The target is peroxiredoxin from Thermosporothrix.

Target sequence: MANEISVHATLDGKMRFQAETGSGFTLSMDAAPESGGENSAPRPTEVMLASLAGCTGITLVSILRKQRQEITSYELHLRSERTSAPGTYTTITVEHVLSGPTLTLARVERALELAEQHCTVGILLGKALEIKHTVRLVEHA

Starting minibinder: GLSAKEIIEALKNGEDVDYTPLLAAVVMGEGEALNISLEDLEEFYKYVKDEDDKEMIKYAIEDKKKYLAQ

The predicted pose of the binder on its target:
Amino acid sequence: MANEISVHATLDGKMRFQAETGSGFTLSMDAAPESGGENSAPRPTEVMLASLAGCTGITLVSILRKQRQEITSYELHLRSERTSAPGTYTTITVEHVLSGPTLTLARVERALELAEQHCTVGILLGKALEIKHTVRLVEHA
Amino acid sequence: GLSAKEIIEALKNGEDVDYTPLLAAVVMGEGEALNISLEDLEEFYKYVKDEDDKEMIKYAIEDKKKYLAQ
Repeated sequence: MANEISVHATLDGKMRFQAETGSGFTLSMDAAPESGGENSAPRPTEVMLASLAGCTGITLVSILRKQRQEITSYELHLRSERTSAPGTYTTITVEHVLSGPTLTLARVERALELAEQHCTVGILLGKALEIKHTVRLVEHA
Repeated sequence: GLSAKEIIEALKNGEDVDYTPLLAAVVMGEGEALNISLEDLEEFYKYVKDEDDKEMIKYAIEDKKKYLAQ
């Protein structure tokens, strides 16, 4: 049986939506005040970035652990800016900041290439815009 | 795209094939999810030249062996 995913979203404010996921959790989204919202929850575009962060991060962690790597810390920083024309995002940058006793830049970068083959959110977004990944290894005292 | 056997055959023939999709499947798949036989994994290991990629395949072979021993 193919994995089906589902979301049921309900308007519960001026422009606020509450979404219930098939996996049993909720999240909310709202618009900016200048667009008629109340700024009571993240924007849909921020949720898009968070979704990419989660998909990429979970996949990379899985790959690194299968390679017997220990991860001491891991943060992702995502940004997207419009480069021209209103309402258009053409590039998402993803900075991966990791520490671990045996991590190397080469190992993490290769694992990230593999993650990109498997991360469905990144694959879908990559058909419409450019996703640029960078890796920064940090020391953990 | 190319099947696992097609990619491995290309590697055996010295062709410059993009095996990254197979490597990703090998690393991400485990236990019942991995549809690649131990024999094919060992062939893949034999013909991949990049040492970091070979190490990834080595761990996948170890994981497959552990699963099969259960």

Every structure here is computed, and every verdict on binding is a prediction from the modeled interface, not a measurement.

## Round 1: Y59Q, D63Q

On the binder's helix 5, Y59 rests against the target's Q67 and R68, and D63 forms a salt bridge with R68. How do Y59Q and D63Q affect binding?

The variant probably underperforms the parent. It has no reliable docked structure, so the reason is a guess: glutamine supplies neither a ring nor a negative charge to hold the arginine.

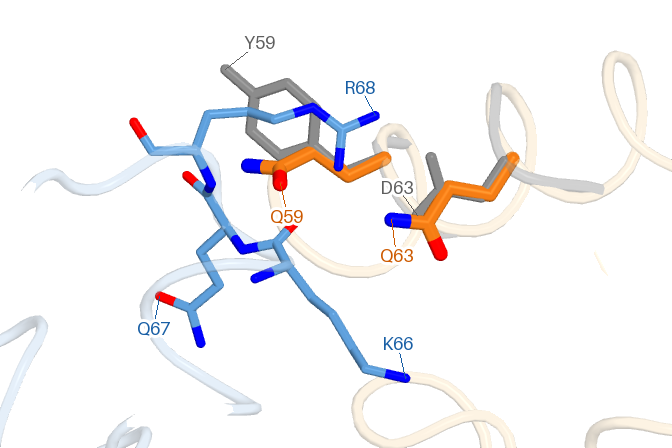
Y59Q and D63Q laid onto the parent's pose near target K66, Q67 and R68, with old side chains gray, new ones orange and target residues blue. In every panel, a dashed line is a polar contact in that particular model; a bond that most other predictions lack is treated as absent in the text.

## Round 2: Y19S, E30R, Y59H, K66D

The binder's Y19 and E30 graze target R110 and K66, respectively. Y59 meets target Q67 and R68, and the binder's own K66 sits near that like-charged arginine. Will these four substitutions weaken binding?

Yes, the prediction is worse. H59 keeps both neighbors and hydrogen-bonds to Q67, while the other three make no lasting contact. Removing a likely repulsion is apparently not enough.

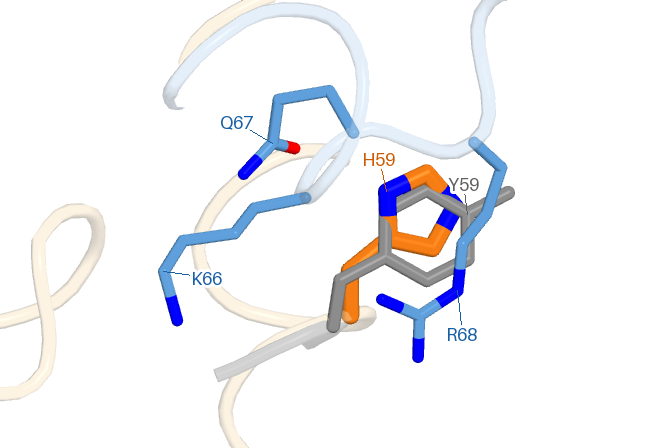
Y59H beside target K66, Q67 and R68.

## Round 3: D52N

D52, on the binder's helix 5, only brushes target A106. Would ordering D52N get us a better binder?

Yes, by prediction, and it becomes the parent. N52 hydrogen-bonds to the backbone of A106 and leans on target R107, although the binder's M28 loses a backbone hydrogen bond to target K66. Unlike aspartate, asparagine can donate a hydrogen bond, which may explain the gain.

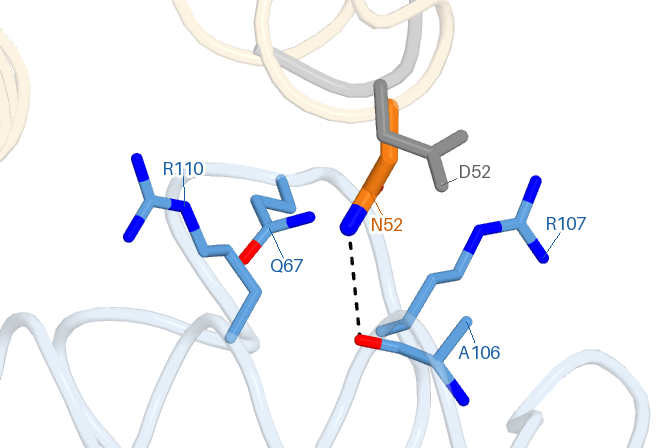
D52N with target Q67, A106, R107 and R110.

## Round 4: A24G, E55M, Y59H

The binder's A24 lies against target L114 and Q117, E55 pairs with R107, and Y59 meets Q67 and R68. Does this trio improve binding, or is it a liability?

Neither: it is predicted to be about neutral, so the parent stays. G24 and M55 hardly reach the target, and N52 loses its hydrogen bond. H59 again bonds to Q67, perhaps offsetting those losses.

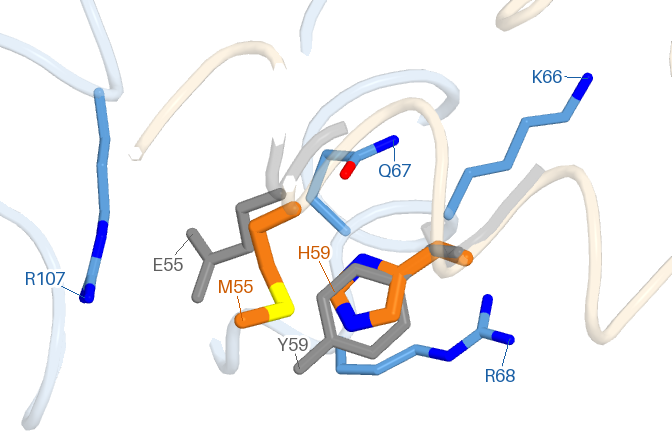
Y59H and E55M near target K66, Q67, R68 and R107.

## Round 5: T20H, V27G, M56W

The binder's T20 hydrogen-bonds to target R110 and touches Q117. V27 covers I63 and L114, while M56 nestles among Q67, R110, A111 and L114. Is changing all three bad news?

Yes, very bad news for predicted binding, with no convincing complex. Glycine likely uncovers the hydrophobic patch, and tryptophan may not fit where flexible methionine does.

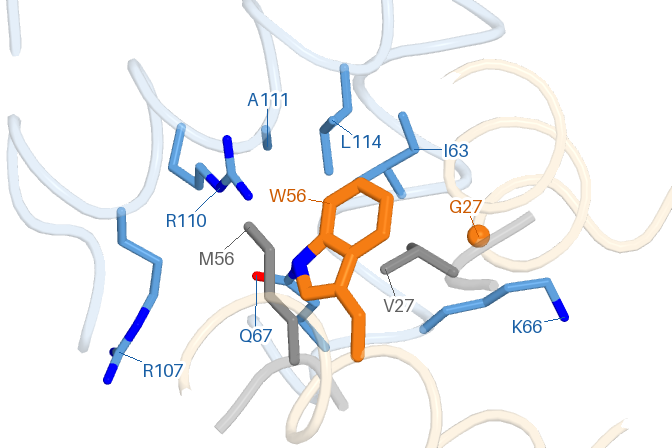
M56W and V27G with target I63, K66, Q67, R107, R110, A111 and L114.

## Round 6: P21K, K64L

P21, on the binder's helix 2, skims target Q117, and K64 has no stable partner on the target. How does this pair compare with the parent?

It probably outperforms the parent, and both substitutions carry forward. K21 settles against Q117, possibly through its longer reach, while L64 stays out of the interface. N52 loses its A106 hydrogen bond and its hold on R107, so those appear dispensable.

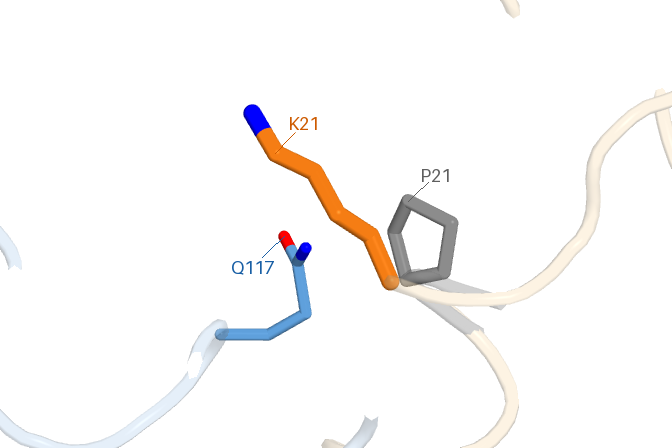
P21K beside target Q117.

## Round 7: L2M, E39S

Neither the binder's L2, in a loop, nor E39, on helix 4, holds on to the target. Is this variant going to bind worse?

No, it is expected to bind about equally, and the parent stays. Both replacements remain outside the interface.

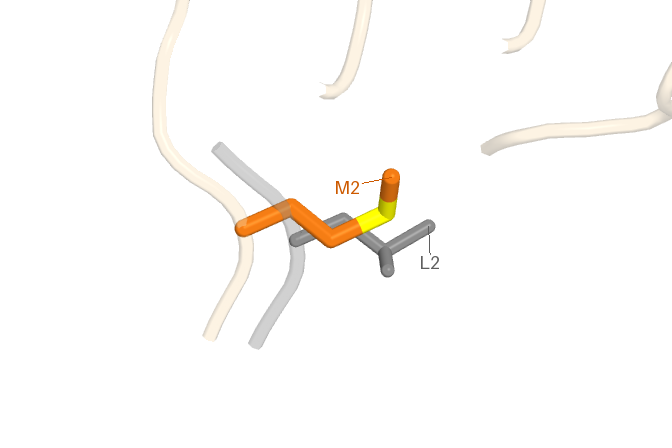
L2M, with no target residue close enough to draw.

## Round 8: A25R, E39S, F44Y

A25 on the binder's helix 2 and E39 and F44 on helix 4 all lack regular target contact. Would this variant be a better one to order?

No, it is a predicted equivalent and is set aside. Despite the shift in charge, no new side chain engages the target.

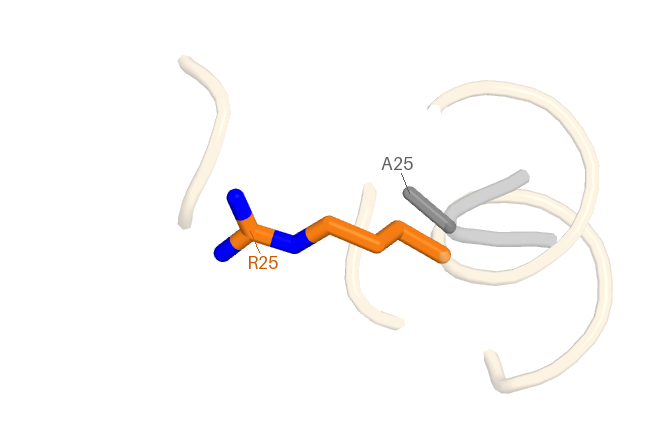
A25R, with no target residue close enough to draw.

## Round 9: Y19D, N52D, Y59E, E62Q

The binder's Y19 and N52 lightly touch target R110, with N52 also near A106 and R107. Y59 meets Q67 and R68, and E62 forms a salt bridge with R68. Is this set an improvement or a liability?

It is a large predicted liability, leaving no trustworthy pose. Adding acids near arginines sounds attractive, but the set also removes a ring and an established salt bridge, and it reverses round 3's gain.

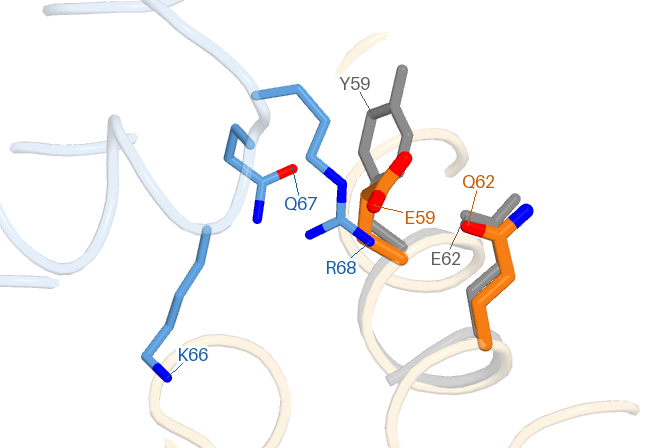
Y59E and E62Q laid onto the parent's pose near target K66, Q67 and R68.

## Round 10: L23E, E30F, Y59E

The binder's L23 sits against target L114, E30 hydrogen-bonds to H118, and Y59 lies along Q67 and R68. Do these substitutions spell trouble?

Yes, predicted binding falls sharply, and the placement is uncertain. Glutamate is a poor partner for leucine, and phenylalanine cannot keep the hydrogen bond, so several losses may add up.

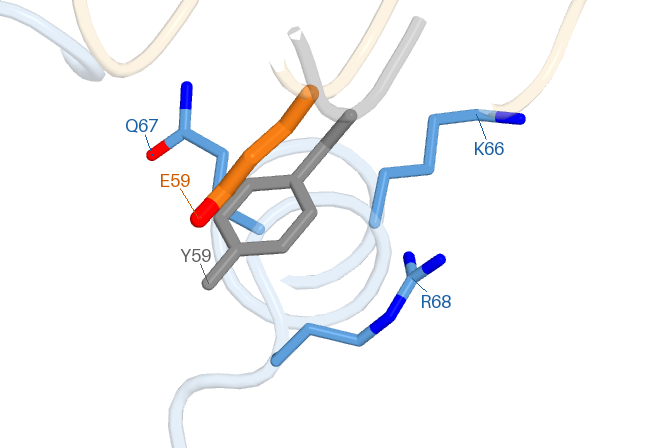
Y59E near target K66, Q67 and R68.

## Round 11: A24P, V27Q, M28Q, D63L

The binder's A24, V27 and M28 together cover target I63, L114, Q117 and H118, while D63 pairs with R68. What does replacing them do?

The variant probably falls far below the parent, and it finds no dependable pose. Proline may distort helix 2, the glutamines bring polar groups to a greasy surface, and leucine cannot form a salt bridge.

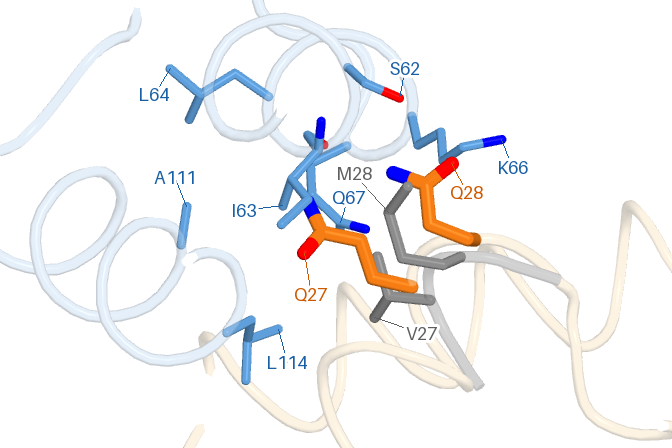
M28Q and V27Q laid onto the parent's pose near target S62, I63, L64, K66, Q67, A111 and L114.

## Round 12: E39S

The binder's E39 makes no persistent target contact. Will E39S alone bind worse?

No, about equally in the model, so the parent stands. S39 stays clear of the target, and a new backbone hydrogen bond between the binder's M56 and target Q67 brings no evident benefit.

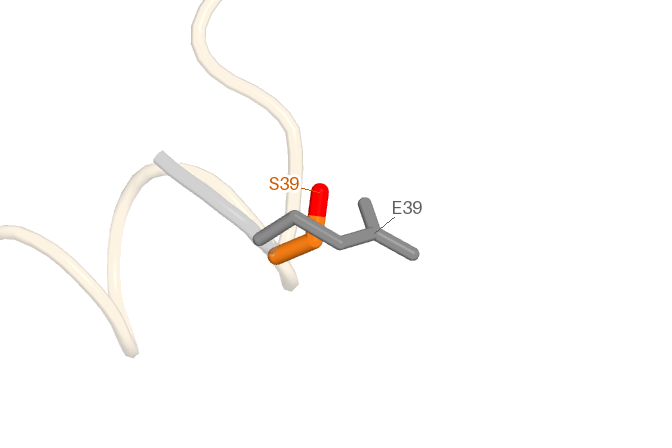
E39S, with no target residue close enough to draw.

## Round 13: M56V, Y59H, D63W

Along the binder's helix 5, M56 touches target Q67, R110 and L114, Y59 meets Q67 and R68, and D63 pairs with R68. Would ordering this variant be an upgrade?

No, it is predicted to be a much worse binder, without a credible pose. Round 4 accommodated Y59H, so suspicion falls more on valine's short reach and the lost charge at 63.

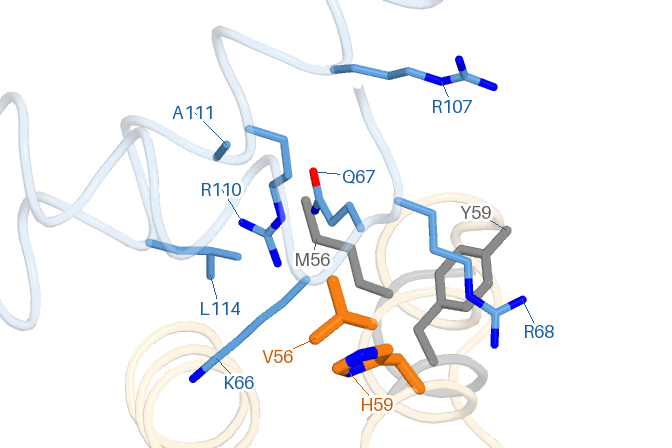
M56V and Y59H with target K66, Q67, R68, R107, R110, A111 and L114.

## Round 14: L23A

The binder's L23 presses against target L114. Does L23A help or hurt?

It hurts predicted binding. A23 still touches L114, the binder's T20 now joins it there, and M28 reaches target S62. Alanine presumably buries less hydrophobic surface than leucine, and the added contacts do not compensate.

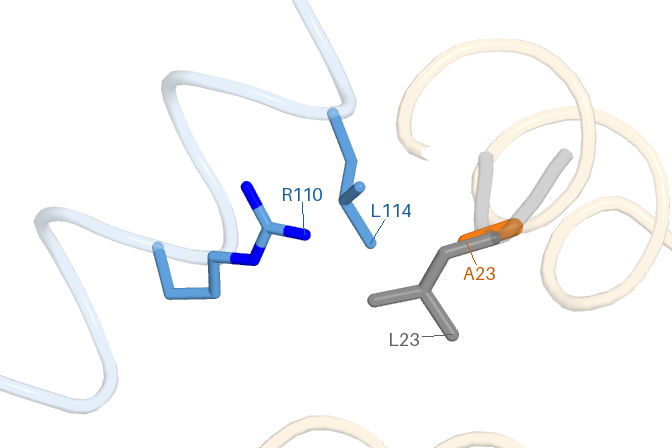
L23A beside target R110 and L114.

## Round 15: K21R, D53Y, E55H, Y59R

The binder's K21 touches target Q117, D53 and E55 form salt bridges with R110 and R107, and Y59 meets Q67 and R68. Is this combination bad news?

Yes, the predicted loss is large, and no pose is convincing. Removing two acids and adding an arginine near R68 likely clashes with this positively charged surface.

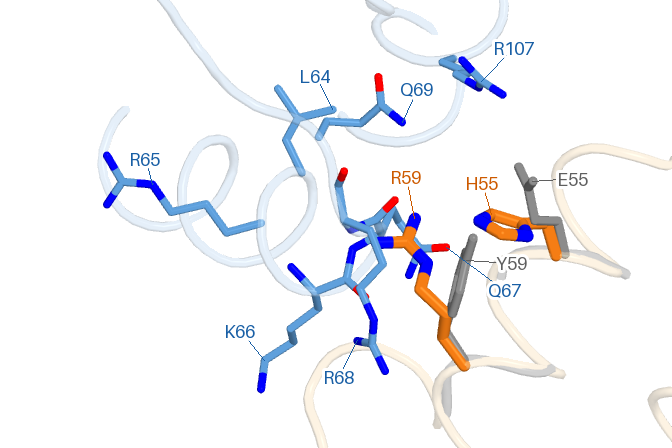
Y59R and E55H laid onto the parent's pose near target L64, R65, K66, Q67, R68, Q69 and R107.

## Round 16: A25R, G31S, E39S

None of the binder's A25, G31 (on helix 3) or E39 keeps in touch with the target. How does this trio fare?

It probably outperforms the parent, and takes its place. The new residues make no steady contact either. Elsewhere, the binder's M28 gains target S62 and T20 lets go of Q117, which hardly explains the result. The other two substitutions appeared in neutral rounds, hinting at G31S, but it is not tested alone.

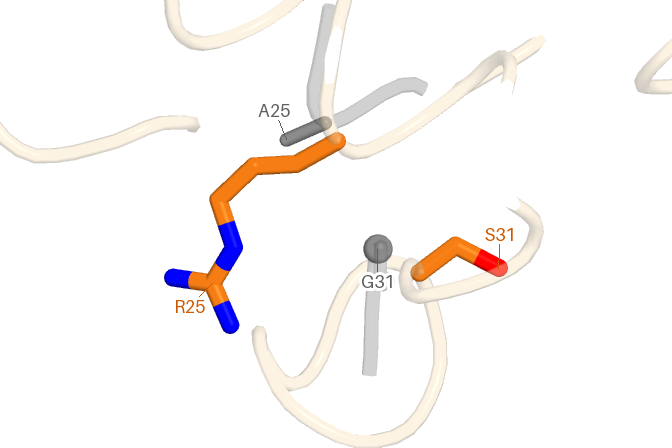
A25R and G31S, with no target residue close enough to draw.

## Round 17: L2M, V27I, N35G, K58F

The binder's V27 touches target I63, K66 and L114, while L2, N35 and K58 are outside the interface. Is this variant going to bind worse?

No, it is predicted to bind better, and all four are kept. Only I27 meets the target, retaining I63 and K66 but not L114. The binder's E55 gains a hydrogen bond to target Q67, and M56 leaves R110. Isoleucine may fill its space better, though the credit cannot be divided.

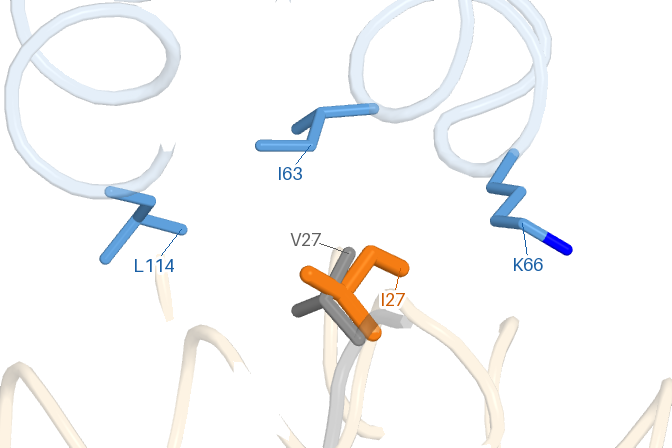
V27I with target I63, K66 and L114.

## What this target wants

The round 17 design is the best overall, with a confidently modeled interface and far better predicted binding than the start.

Final minibinder: GMSAKEIIEALKNGEDVDYTKLLARVIMGESEALGISLSDLEEFYKYVKDENDKEMIFYAIEDLKKYLAQ

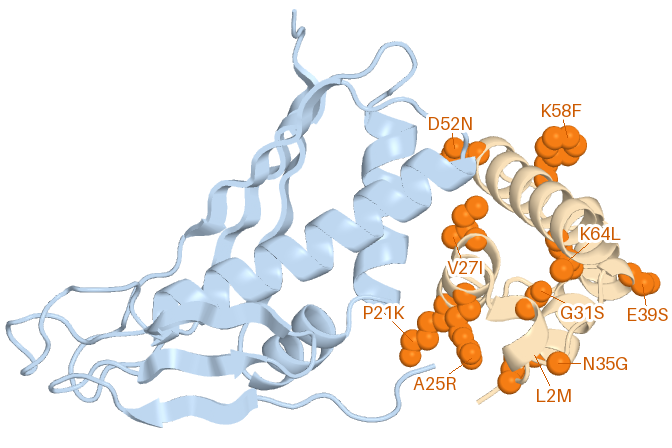
The final complex, with the target pale blue, the binder pale orange and side chains that differ from the start as orange spheres.

The predictions favor a hydrophobic center. The binder's L23, A24, I27, M28 and M56 cover the target's I63, A111, L114 and H118. Leucine beats alanine at 23, and methionine looks the safest choice at 56.

Around that center, they favor acids facing the target's arginines: binder D53 with R110, E55 with R107, and E62 and D63 with R68. A ring at binder position 59, preferably tyrosine, lies along target Q67 and R68. Polar side chains complete the rim, with the binder's T20 hydrogen-bonding to R110, E30 to H118 and N52 to Q67. Asparagine beats aspartate at 52.

The models discourage polar residues or glycine in place of the larger central hydrophobes, proline within helix 2, and stripping the acids that face R68 and R110. Most of those warnings come from combined substitutions, so they apply more firmly to the pattern than to any one residue.